# Reshaping a minibinder against gluconokinase

The target is a gluconokinase from Verrucomicrobiota, or possibly one domain of it: MIIILMGVCGSGKSTVGRKLSERLNFKFIEGDSFHSDENIKKMSSGSPLTESDREPWLKTIRNEIDKNLSNDKNSVITCSALSKKSREILGIERCEVKLIYLHAKYSVLAGRLGRRKNHFMPSGLLESQFKALEEPGEKEAIYVDVDRNVSKIIGQIIKEI

The starting binder has 63 residues: DEDEKKYDFENLTEEQREELRELKTSAYDMMEYISEVGGKPSPEEVKQLRRALRILRKAGFIN

Predicted complex (target, then binder):
């Protein structure tokens, strides 16, 4: 089983992913860790990525999913996965892949981001991600409201996967 | 440099580990801004991303 945690910044992908993987004894994988050195250099220079830069990154995540499935390994993977195209590349249609949509109202997530210590974030990141978000269909994803404590979030995910 | 003096990377406290997890979230959020929504970071934001990646690599939190 592969669990993909999707959502915008502040939705708790990393925290939920780490705790969920510990609870299930699944491997924890962060999708952003798969960016190539070239992509990292480009972003670190302040240059945006093109679709030709992003597509190999998403295919690398897809290949990791496929490898884990063929080896009967279970994983929790974080990826914002805001667009239908990105979700198609990841292959979320497969029954062994469980898409979890971590969601809350903009105001809830904005409040969380404003309370973080030792954090930096681009002005307008949350707004830009909401504008880019193509919400998954309710048959495509398990909808999980994150305006709750993390133990209730984890409990719901475990019940519904 | 000053960031390297702040952390004893071989003997991180749990508080320092949590701080580095938050720094990693910030770095990944910045990367998502640039990569997924076509954001153009300011020179200061680029500097913060570079600093974060350097610290996280030394701490073994990223490759």
């Amino acid at each position: 089983m592969i669990i993909i945690l999707m959502g915008v910044c502040g939705s708790g992908k990393s925290t939920v992913g780490r705790k969920l993987s510990e609870r299930l004894n699944f491997k924890f994988i962060e999708g952003d860790s798969f960016h190539s050195d070239e992509n990292i250099k480009k972003m670190s220079s302040g240059s945006p990525l093109t679709e030709s830069d992003r597509e190999p990154w998403l295919k690398t995540i897809r290949n990791e999913i496929d490898k884990n499935l063929s080896n009967d390994k279970n994983s929790v993977i974080t990826c914002s996965a805001l667009s239908k195209k990105s979700r198609e590349i990841l292959g979320i249609e497969r029954c062994e892949v469980k898409l979890i949509y971590l969601h809350a109202k903009y105001s809830v997530l904005a409040g969380r981001l404003g309370r973080r210590k030792n954090h930096f974030m681009p002005s307008g990141l949350l707004e830009s991600q909401f504008k880019a978000l193509e919400e998954p269909g309710e048959k495509e994803a398990i909808y999980v409201d994150v305006d709750r404590n993390v133990s209730k979030i984890i409990g719901q995910i475990i019940k519904e996967i | 440099d000053e960031d390297e003096k702040k952390y004893d990377f071989e003997n991180l406290t749990e508080e320092q580990r949590e701080e580095l997890r938050e720094l990693k979230t910030s770095a990944y959020d910045m990367m998502e801004y640039i990569s997924e929504v076509g954001g153009k970071p300011s020179p200061e934001e680029v500097k913060q991303l570079r600093r974060a990646l350097r610290i996280l690599r030394k701490a073994g939190f990223i490759n």

The binder's second helix supplies most of the interface. It meets two largely nonpolar target patches, one around Met43, Pro48 and Leu49, the other around Phe120, Pro122 and Leu125. It also faces the target's charged Glu30, Asp32 and Arg116 and polar Ser80 and Gln129. The third helix adds contacts at both patches.

All structures and outcomes here are computed predictions, not measurements. Each trial makes substitutions in the parent, the best binder so far.

## Trial 1: Asp3Met/Ile34Leu

Asp3, in the first helix, has no stable contact, while Ile34, in the second, rests on target Met43 and Pro48. The bottom line is improved predicted binding, so this variant becomes the parent.

Leu34 adds target Gly46 and Ser47, plus a backbone-to-backbone hydrogen bond with target Leu49. Met3 finds no steady partner, making the fit at 34 the likelier cause.

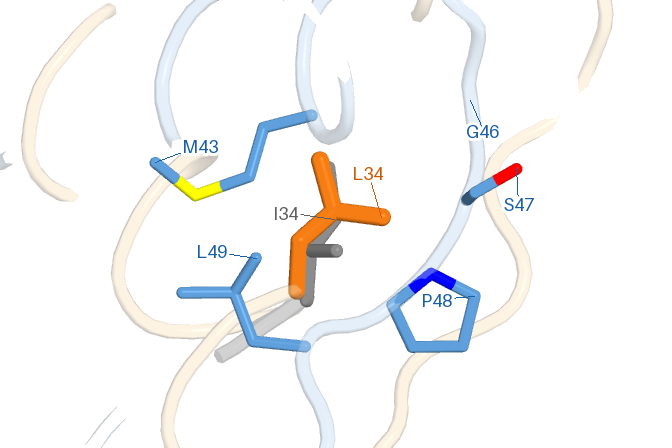
Ile34Leu beside target Met43, Pro48 and Leu49, with the old side chain gray, the new one orange and target residues blue. Each close-up shows one of several predicted models, with close polar atoms joined by dashes; only those that persist from model to model count as bonds in the text.

## Trial 2: Thr25Ser/Gln48Val

Thr25 grazes target Ser14 and Arg116, and Gln48, in the third helix, lies against target Phe120. The predicted effect on binding is a reduction, and the parent stays.

Ser25 has no lasting contact, while Val48 still meets target Phe120. These small differences do not clearly explain the loss.

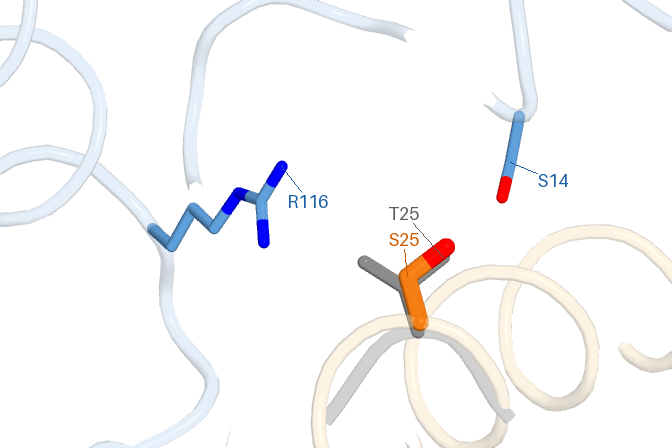
Thr25Ser with target Ser14 and Arg116.

## Trial 3: Glu32Asp/Leu34Met/Ser35Ala

Glu32 forms a salt bridge with target Lys13 and a hydrogen bond with target Gln129, but presses against the like-charged target Asp32. Leu34 covers the target's Met43 patch, and Ser35 touches target Leu49. Against the parent, the predicted advantage goes to the variant, and all three substitutions carry forward.

Binder Asp32 now hydrogen-bonds to target Ser80 and, though still near target Asp32, no longer presses on it. Met34 keeps the backbone bond, and Ala35 stays on target Leu49. Less crowding between acids may help, as may alanine's preference for helices.

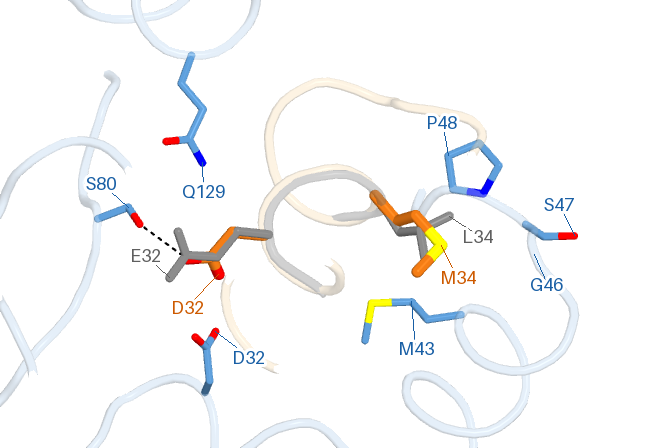
Leu34Met and Glu32Asp with target Asp32, Met43, Pro48 and Ser80.

## Trial 4: Glu22Thr/Tyr33Val/Met34Arg

Glu22 brushes target Lys117, Tyr33 covers target Pro122 and Leu125, and Met34 spans target Met43, Gly46 and Pro48. For this variant, predicted binding strength shrinks sharply, and it is dropped.

The binder shifts, and Val33 meets target Gln129 instead. Arg34 keeps only target Met43, losing the backbone bond. Disturbing both nonpolar patches at once probably accounts for the damage.

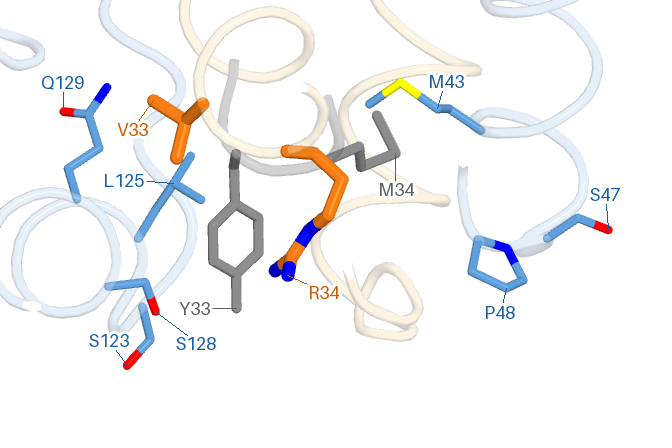
Met34Arg and Tyr33Val with target Met43, Pro48, Leu125 and Gln129.

## Trial 5: Tyr33Phe/Glu36Gln/Pro41Val

Tyr33 sits on target Pro122 and Leu125, Glu36 leans on target Trp57, and the loop residue Pro41 skims target Gly46 and Pro122. The way I see it, this is a loss for predicted binding, so the parent remains.

Phe33 adds target Ser128, Gln36 hydrogen-bonds to target Ser80, and Val41 meets target Pro122. Elsewhere, contacts with target Ile40 and Gly46 disappear. Removing a rigid proline or an acid could be responsible, but neither is tested alone.

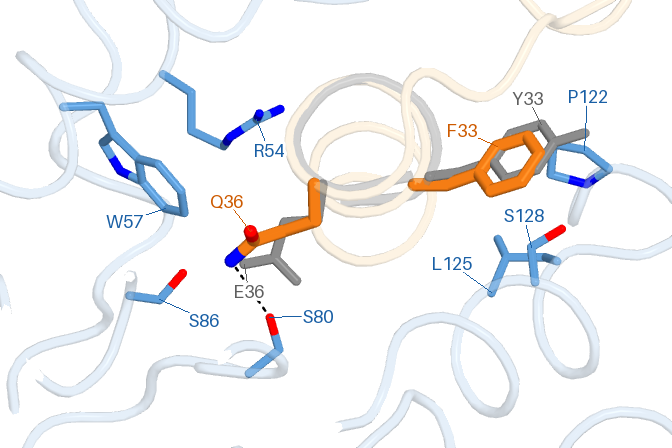
Tyr33Phe and Glu36Gln with target Trp57, Ser80, Pro122 and Leu125.

## Trial 6: Leu23Arg/Ser26Asn/Tyr33Met

Leu23 just reaches target Asn118 and Phe120, Ser26 touches that same phenylalanine, and Tyr33 covers target Pro122 and Leu125. The bottom line is poorer predicted binding, and nothing is kept.

Arg23 and Asn26 gain hydrogen bonds to target Asn118 and Arg116, respectively, while binder Asp32 loses its bond to target Ser80. Met33 retains the ring's partners, though a flexible chain may cover them less well. New hydrogen bonds also need not pay off, since they replace bonds to water.

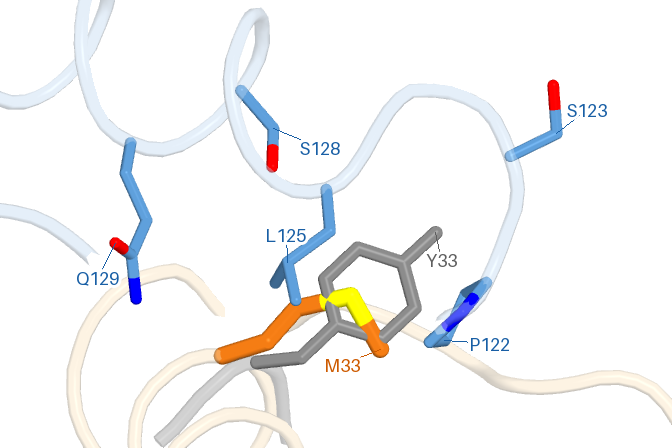
Tyr33Met with target Pro122 and Leu125.

## Trial 7: Tyr28Arg/Asp29Lys/Asp32Tyr

Tyr28 lies over target Glu30 and Asp32, Asp29 touches target Cys9 and pairs with target Arg116, and binder Asp32 bonds to target Ser80. The computed effect on binding is a large reduction, leaving the parent in place.

The variant cannot be placed reliably, so its contacts are unknown. One plausible problem is that Lys29 puts a positive charge where an acid faced an arginine.

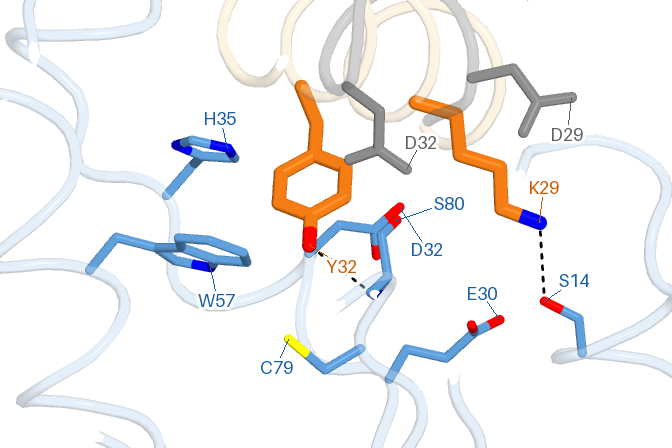
Asp32Tyr and Asp29Lys with target Glu30, Asp32 and Ser80.

## Trial 8: Lys24Ala/Met34Gln/Gly39Ser

Lys24 makes a salt bridge with target Glu30, Met34 occupies the target's Met43 patch, and Gly39 grazes target Pro48 from the loop. In predicted binding, the parent wins by a wide margin.

Ala24 loses the salt bridge, and Ser39 remains peripheral. Gln34, like arginine earlier, holds only target Met43 and loses the backbone bond. This suggests that polar side chains suit the patch poorly, although both variants also lose the Lys24 bridge.

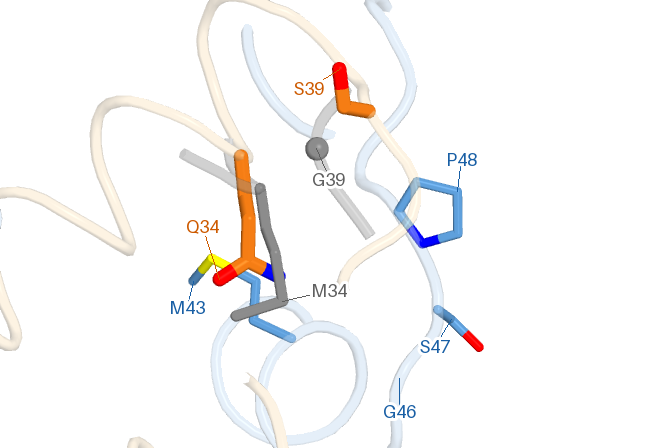
Met34Gln and Gly39Ser with target Met43, Gly46 and Pro48.

## Trial 9: Glu19Asp/Glu36Asp/Leu49Phe

Glu19 has no steady partner in the parent, Glu36 rests on target Trp57, and binder Leu49 scarcely reaches target Met43 and Phe120. For this variant, predicted binding strength grows, and it becomes the parent.

Asp36 hydrogen-bonds to target Ser80 and Gln129 and touches target Leu82. Phe49 settles on target Met43 and Ser44, while Asp19 only brushes target Asn118. The larger ring probably fills space beside the third helix, and the shorter acid may contribute too.

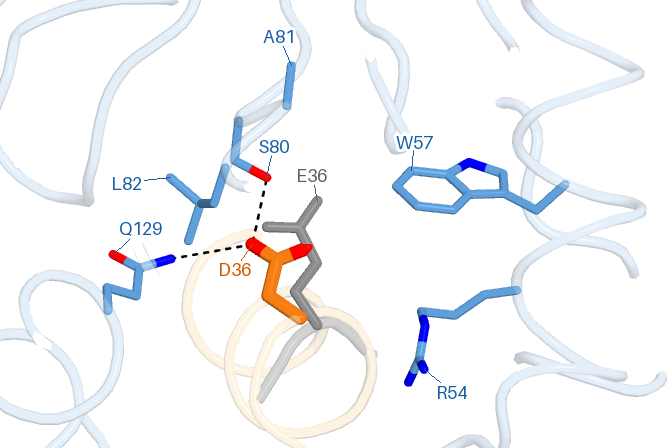
Glu36Asp with target Trp57, Ser80, Leu82 and Gln129.

## Trial 10: Met31Phe/Asp32Glu/Val37Thr

Met31 contacts target Ile40 and Met43, binder Asp32 sits near target Asp32, and Val37 meets target Ser128 and Gln129. I read the prediction as a loss for binding, and the parent stands.

Phe31 adds target Asp32 and His35, Glu32 regains target Lys13 and Gln129, and Thr37 keeps valine's partners. These contacts do not explain the loss, though the result agrees with trial 3 in favoring the design with the shorter acid at 32.

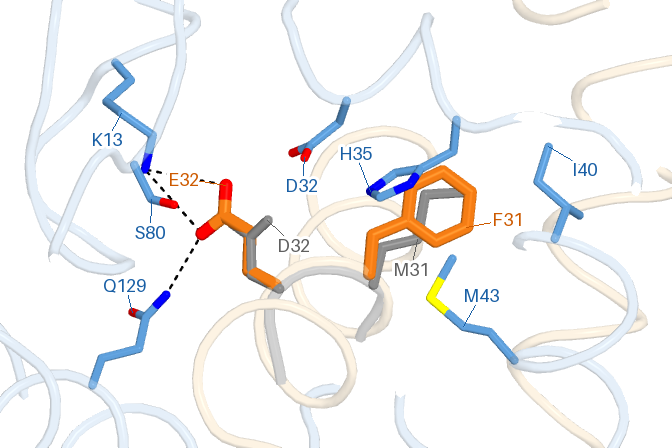
Met31Phe and Asp32Glu with target Lys13, Asp32, His35 and Gln129.

## Trial 11: Met30Pro/Val46Phe/Leu53Tyr

Met30 nestles against target Phe120 and Pro122. In the third helix, Val46 meets target Gly46, and Leu53 skims target Ile40 and Ser44. The bottom line is far poorer predicted binding, so the variant is discarded.

No trustworthy bound arrangement emerges. Proline is a natural suspect because it lacks the backbone NH needed in mid-helix, but the two new rings could also crowd the interface.

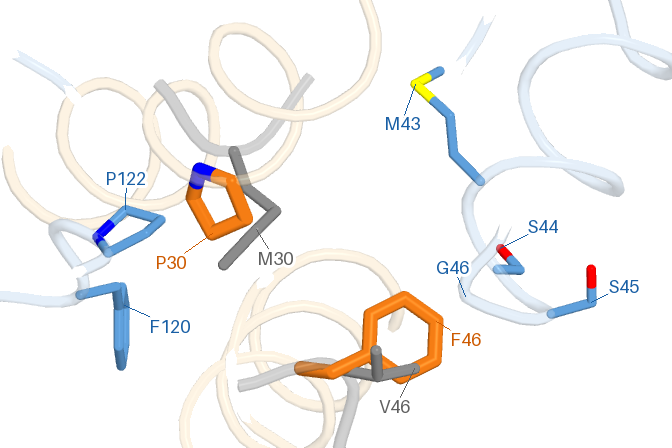
Val46Phe and Met30Pro with target Gly46, Phe120 and Pro122.

## Trial 12: Glu22Ala/Tyr28Glu/Tyr33Phe

Glu22 grazes target Lys117, Tyr28 covers target Glu30 and Asp32, and Tyr33 covers target Pro122 and Leu125. The predicted effect on binding is roughly neutral, and the parent is retained.

Ala22 makes only glancing contacts, and Glu28 sits near the like-charged target Glu30. Phe33 keeps both partners, suggesting that the tyrosine hydroxyl is dispensable and that trial 5 suffered from its other substitutions.

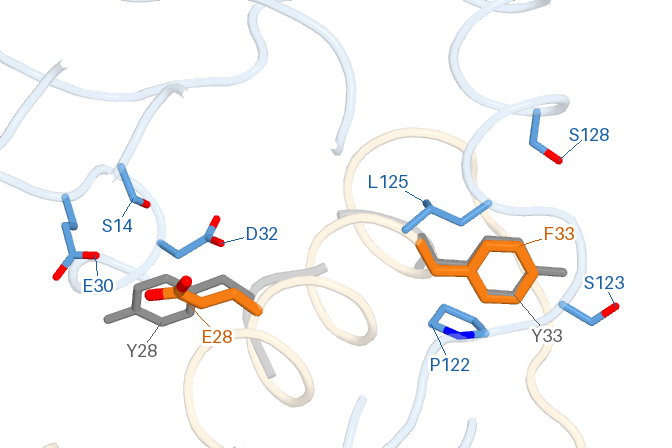
Tyr33Phe and Tyr28Glu with target Glu30, Asp32, Pro122 and Leu125.

## Trial 13: Ser26Ala/Asp36Glu/Val46Thr

Ser26 hydrogen-bonds to target His119, Asp36 bonds to target Ser80 and Gln129, and Val46 touches target Gly46. Against the parent, predicted binding is about a tie, so nothing carries forward.

Those bonds vanish. Ala26 stays on target Phe120, Glu36 returns to target Trp57, and Thr46 adds target Ser45. A new salt bridge from Asp19 to target Lys117 may compensate, or Phe49 may have mattered more than Asp36 in trial 9.

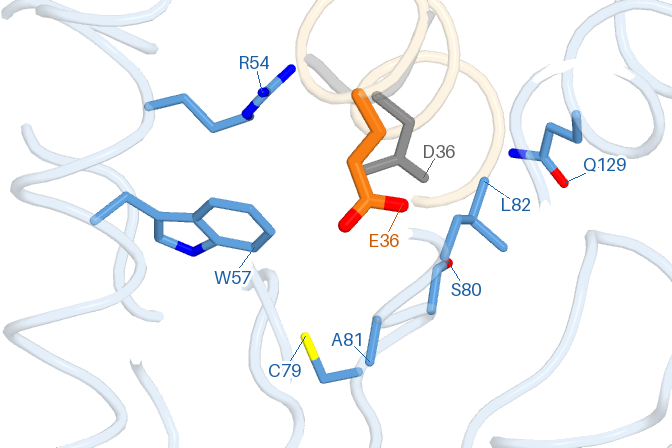
Asp36Glu with target Trp57, Ser80 and Gln129.

## Trial 14: Tyr28Asn/Met34Phe/Pro41His

Tyr28 lies on target Glu30 and Asp32, Met34 spans target Met43, Gly46 and Pro48, and Pro41 meets that same glycine. For this variant, expected binding strength falls steeply, and the parent stays.

Asn28 hydrogen-bonds to target Glu30, and His41 makes only slight contact. Phe34 keeps the backbone bond but loses target Gly46 and Pro48. Being nonpolar seems insufficient here, perhaps because a rigid ring cannot follow the surface.

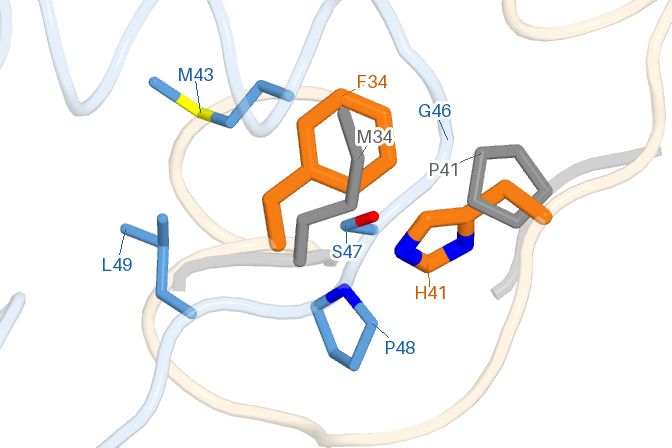
Met34Phe and Pro41His with target Met43, Gly46 and Pro48.

## Trial 15: Met34Leu/Val37Tyr/Gly38Trp

Met34 covers the target's Met43 patch. In the following loop, Val37 rests on target Ser128 and Gln129, and Gly38 brushes target Pro48. As I see it, this is a loss for modelled binding, and the variant is set aside.

Leu34 retains most of methionine's contacts, but both new rings merely graze the target, and Asp36 loses target Ser80 and Leu82. Since leucine was accommodated in trial 1, bulk in the loop is the likelier problem.

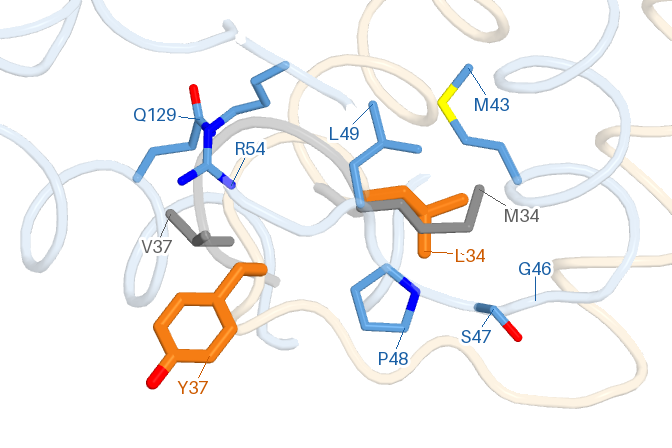
Met34Leu and Val37Tyr with target Met43, Pro48, Arg54 and Gln129.

## Trial 16: Ala35Val/Phe49Val

Ala35 touches target Leu49 and hydrogen-bonds through its backbone to target Arg54, while Phe49 covers target Met43 and Ser44. The bottom line is weaker predicted binding, and neither substitution is kept.

Val35 now presses on target His35, Arg54 and Trp57, and neighboring Met34 loses its backbone bond. Val49 touches only target Phe120. Branching at 35 may displace the helix end, while shrinking 49 probably leaves a gap.

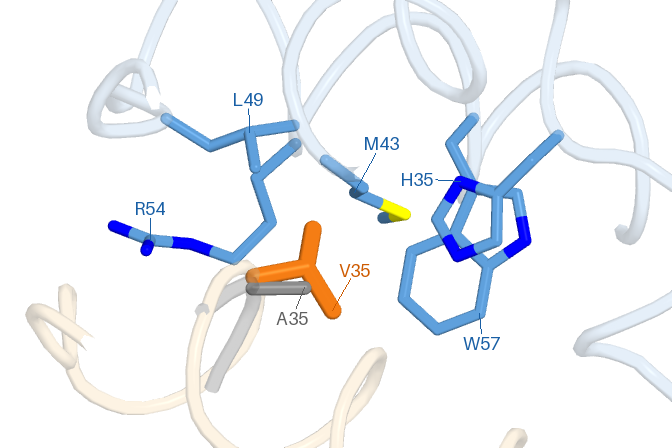
Ala35Val with target His35, Leu49, Arg54 and Trp57.

## Trial 17: Tyr28Arg/Val46Arg

Tyr28 lies across target Glu30 and Asp32, and Val46 sits against target Gly46. The predicted effect on binding is a large reduction, so the parent holds.

Arg28 forms salt bridges with both acids, and Arg46 contacts target Ser45 and Gly46, though Met31 loses target Ile40. The contacts alone do not explain so large a drop. Stripping water from two bulky charged groups may cost more than the bridges return.

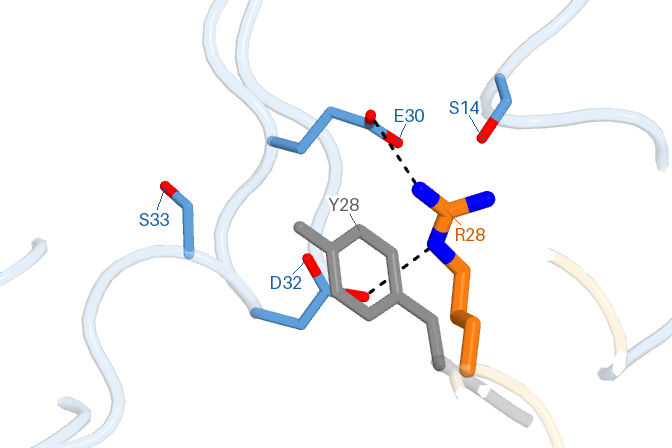
Tyr28Arg with target Glu30 and Asp32.

## What this target wants

The best design comes from trial 9. It carries Asp3Met/Glu19Asp/Glu32Asp/Ile34Met/Ser35Ala/Glu36Asp/Leu49Phe and has a confidently modelled interface, with far better predicted binding than the start.

Its sequence is: DEMEKKYDFENLTEEQREDLRELKTSAYDMMDYMADVGGKPSPEEVKQFRRALRILRKAGFIN

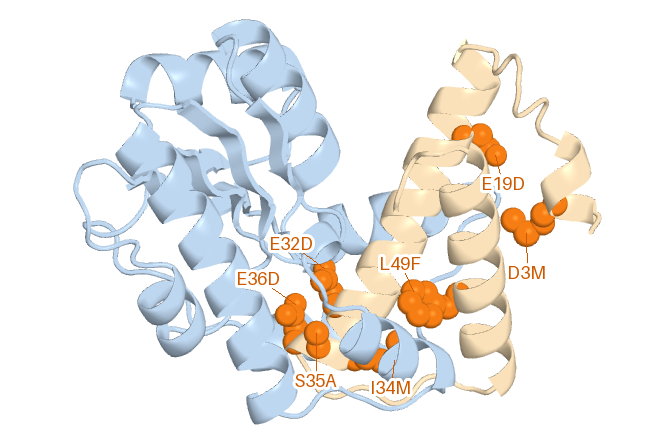
The final complex, with the target pale blue, the binder pale orange and side chains that differ from the start as orange spheres.

Because substitutions always came in groups, preferences at single positions are inferences. At the target's Met43 patch, the predictions favor methionine or leucine at binder position 34, with a backbone bond to target Leu49, supported by a small Ala35 and an aromatic Phe49. At the target's Phe120 patch, they favor keeping Met30 and a tyrosine or phenylalanine at 33.

Among polar binder residues, they favor aspartate at 32, an acid at 36, and retaining Lys24 and Asp29 opposite target Glu30 and Arg116. They argue against polar or aromatic side chains at 34, proline within the second helix, arginine at 28, and bulk at 37, 38 or 46. Extra hydrogen bonds and salt bridges do not reliably improve predicted binding, so a close fit on both nonpolar patches is the first thing to preserve.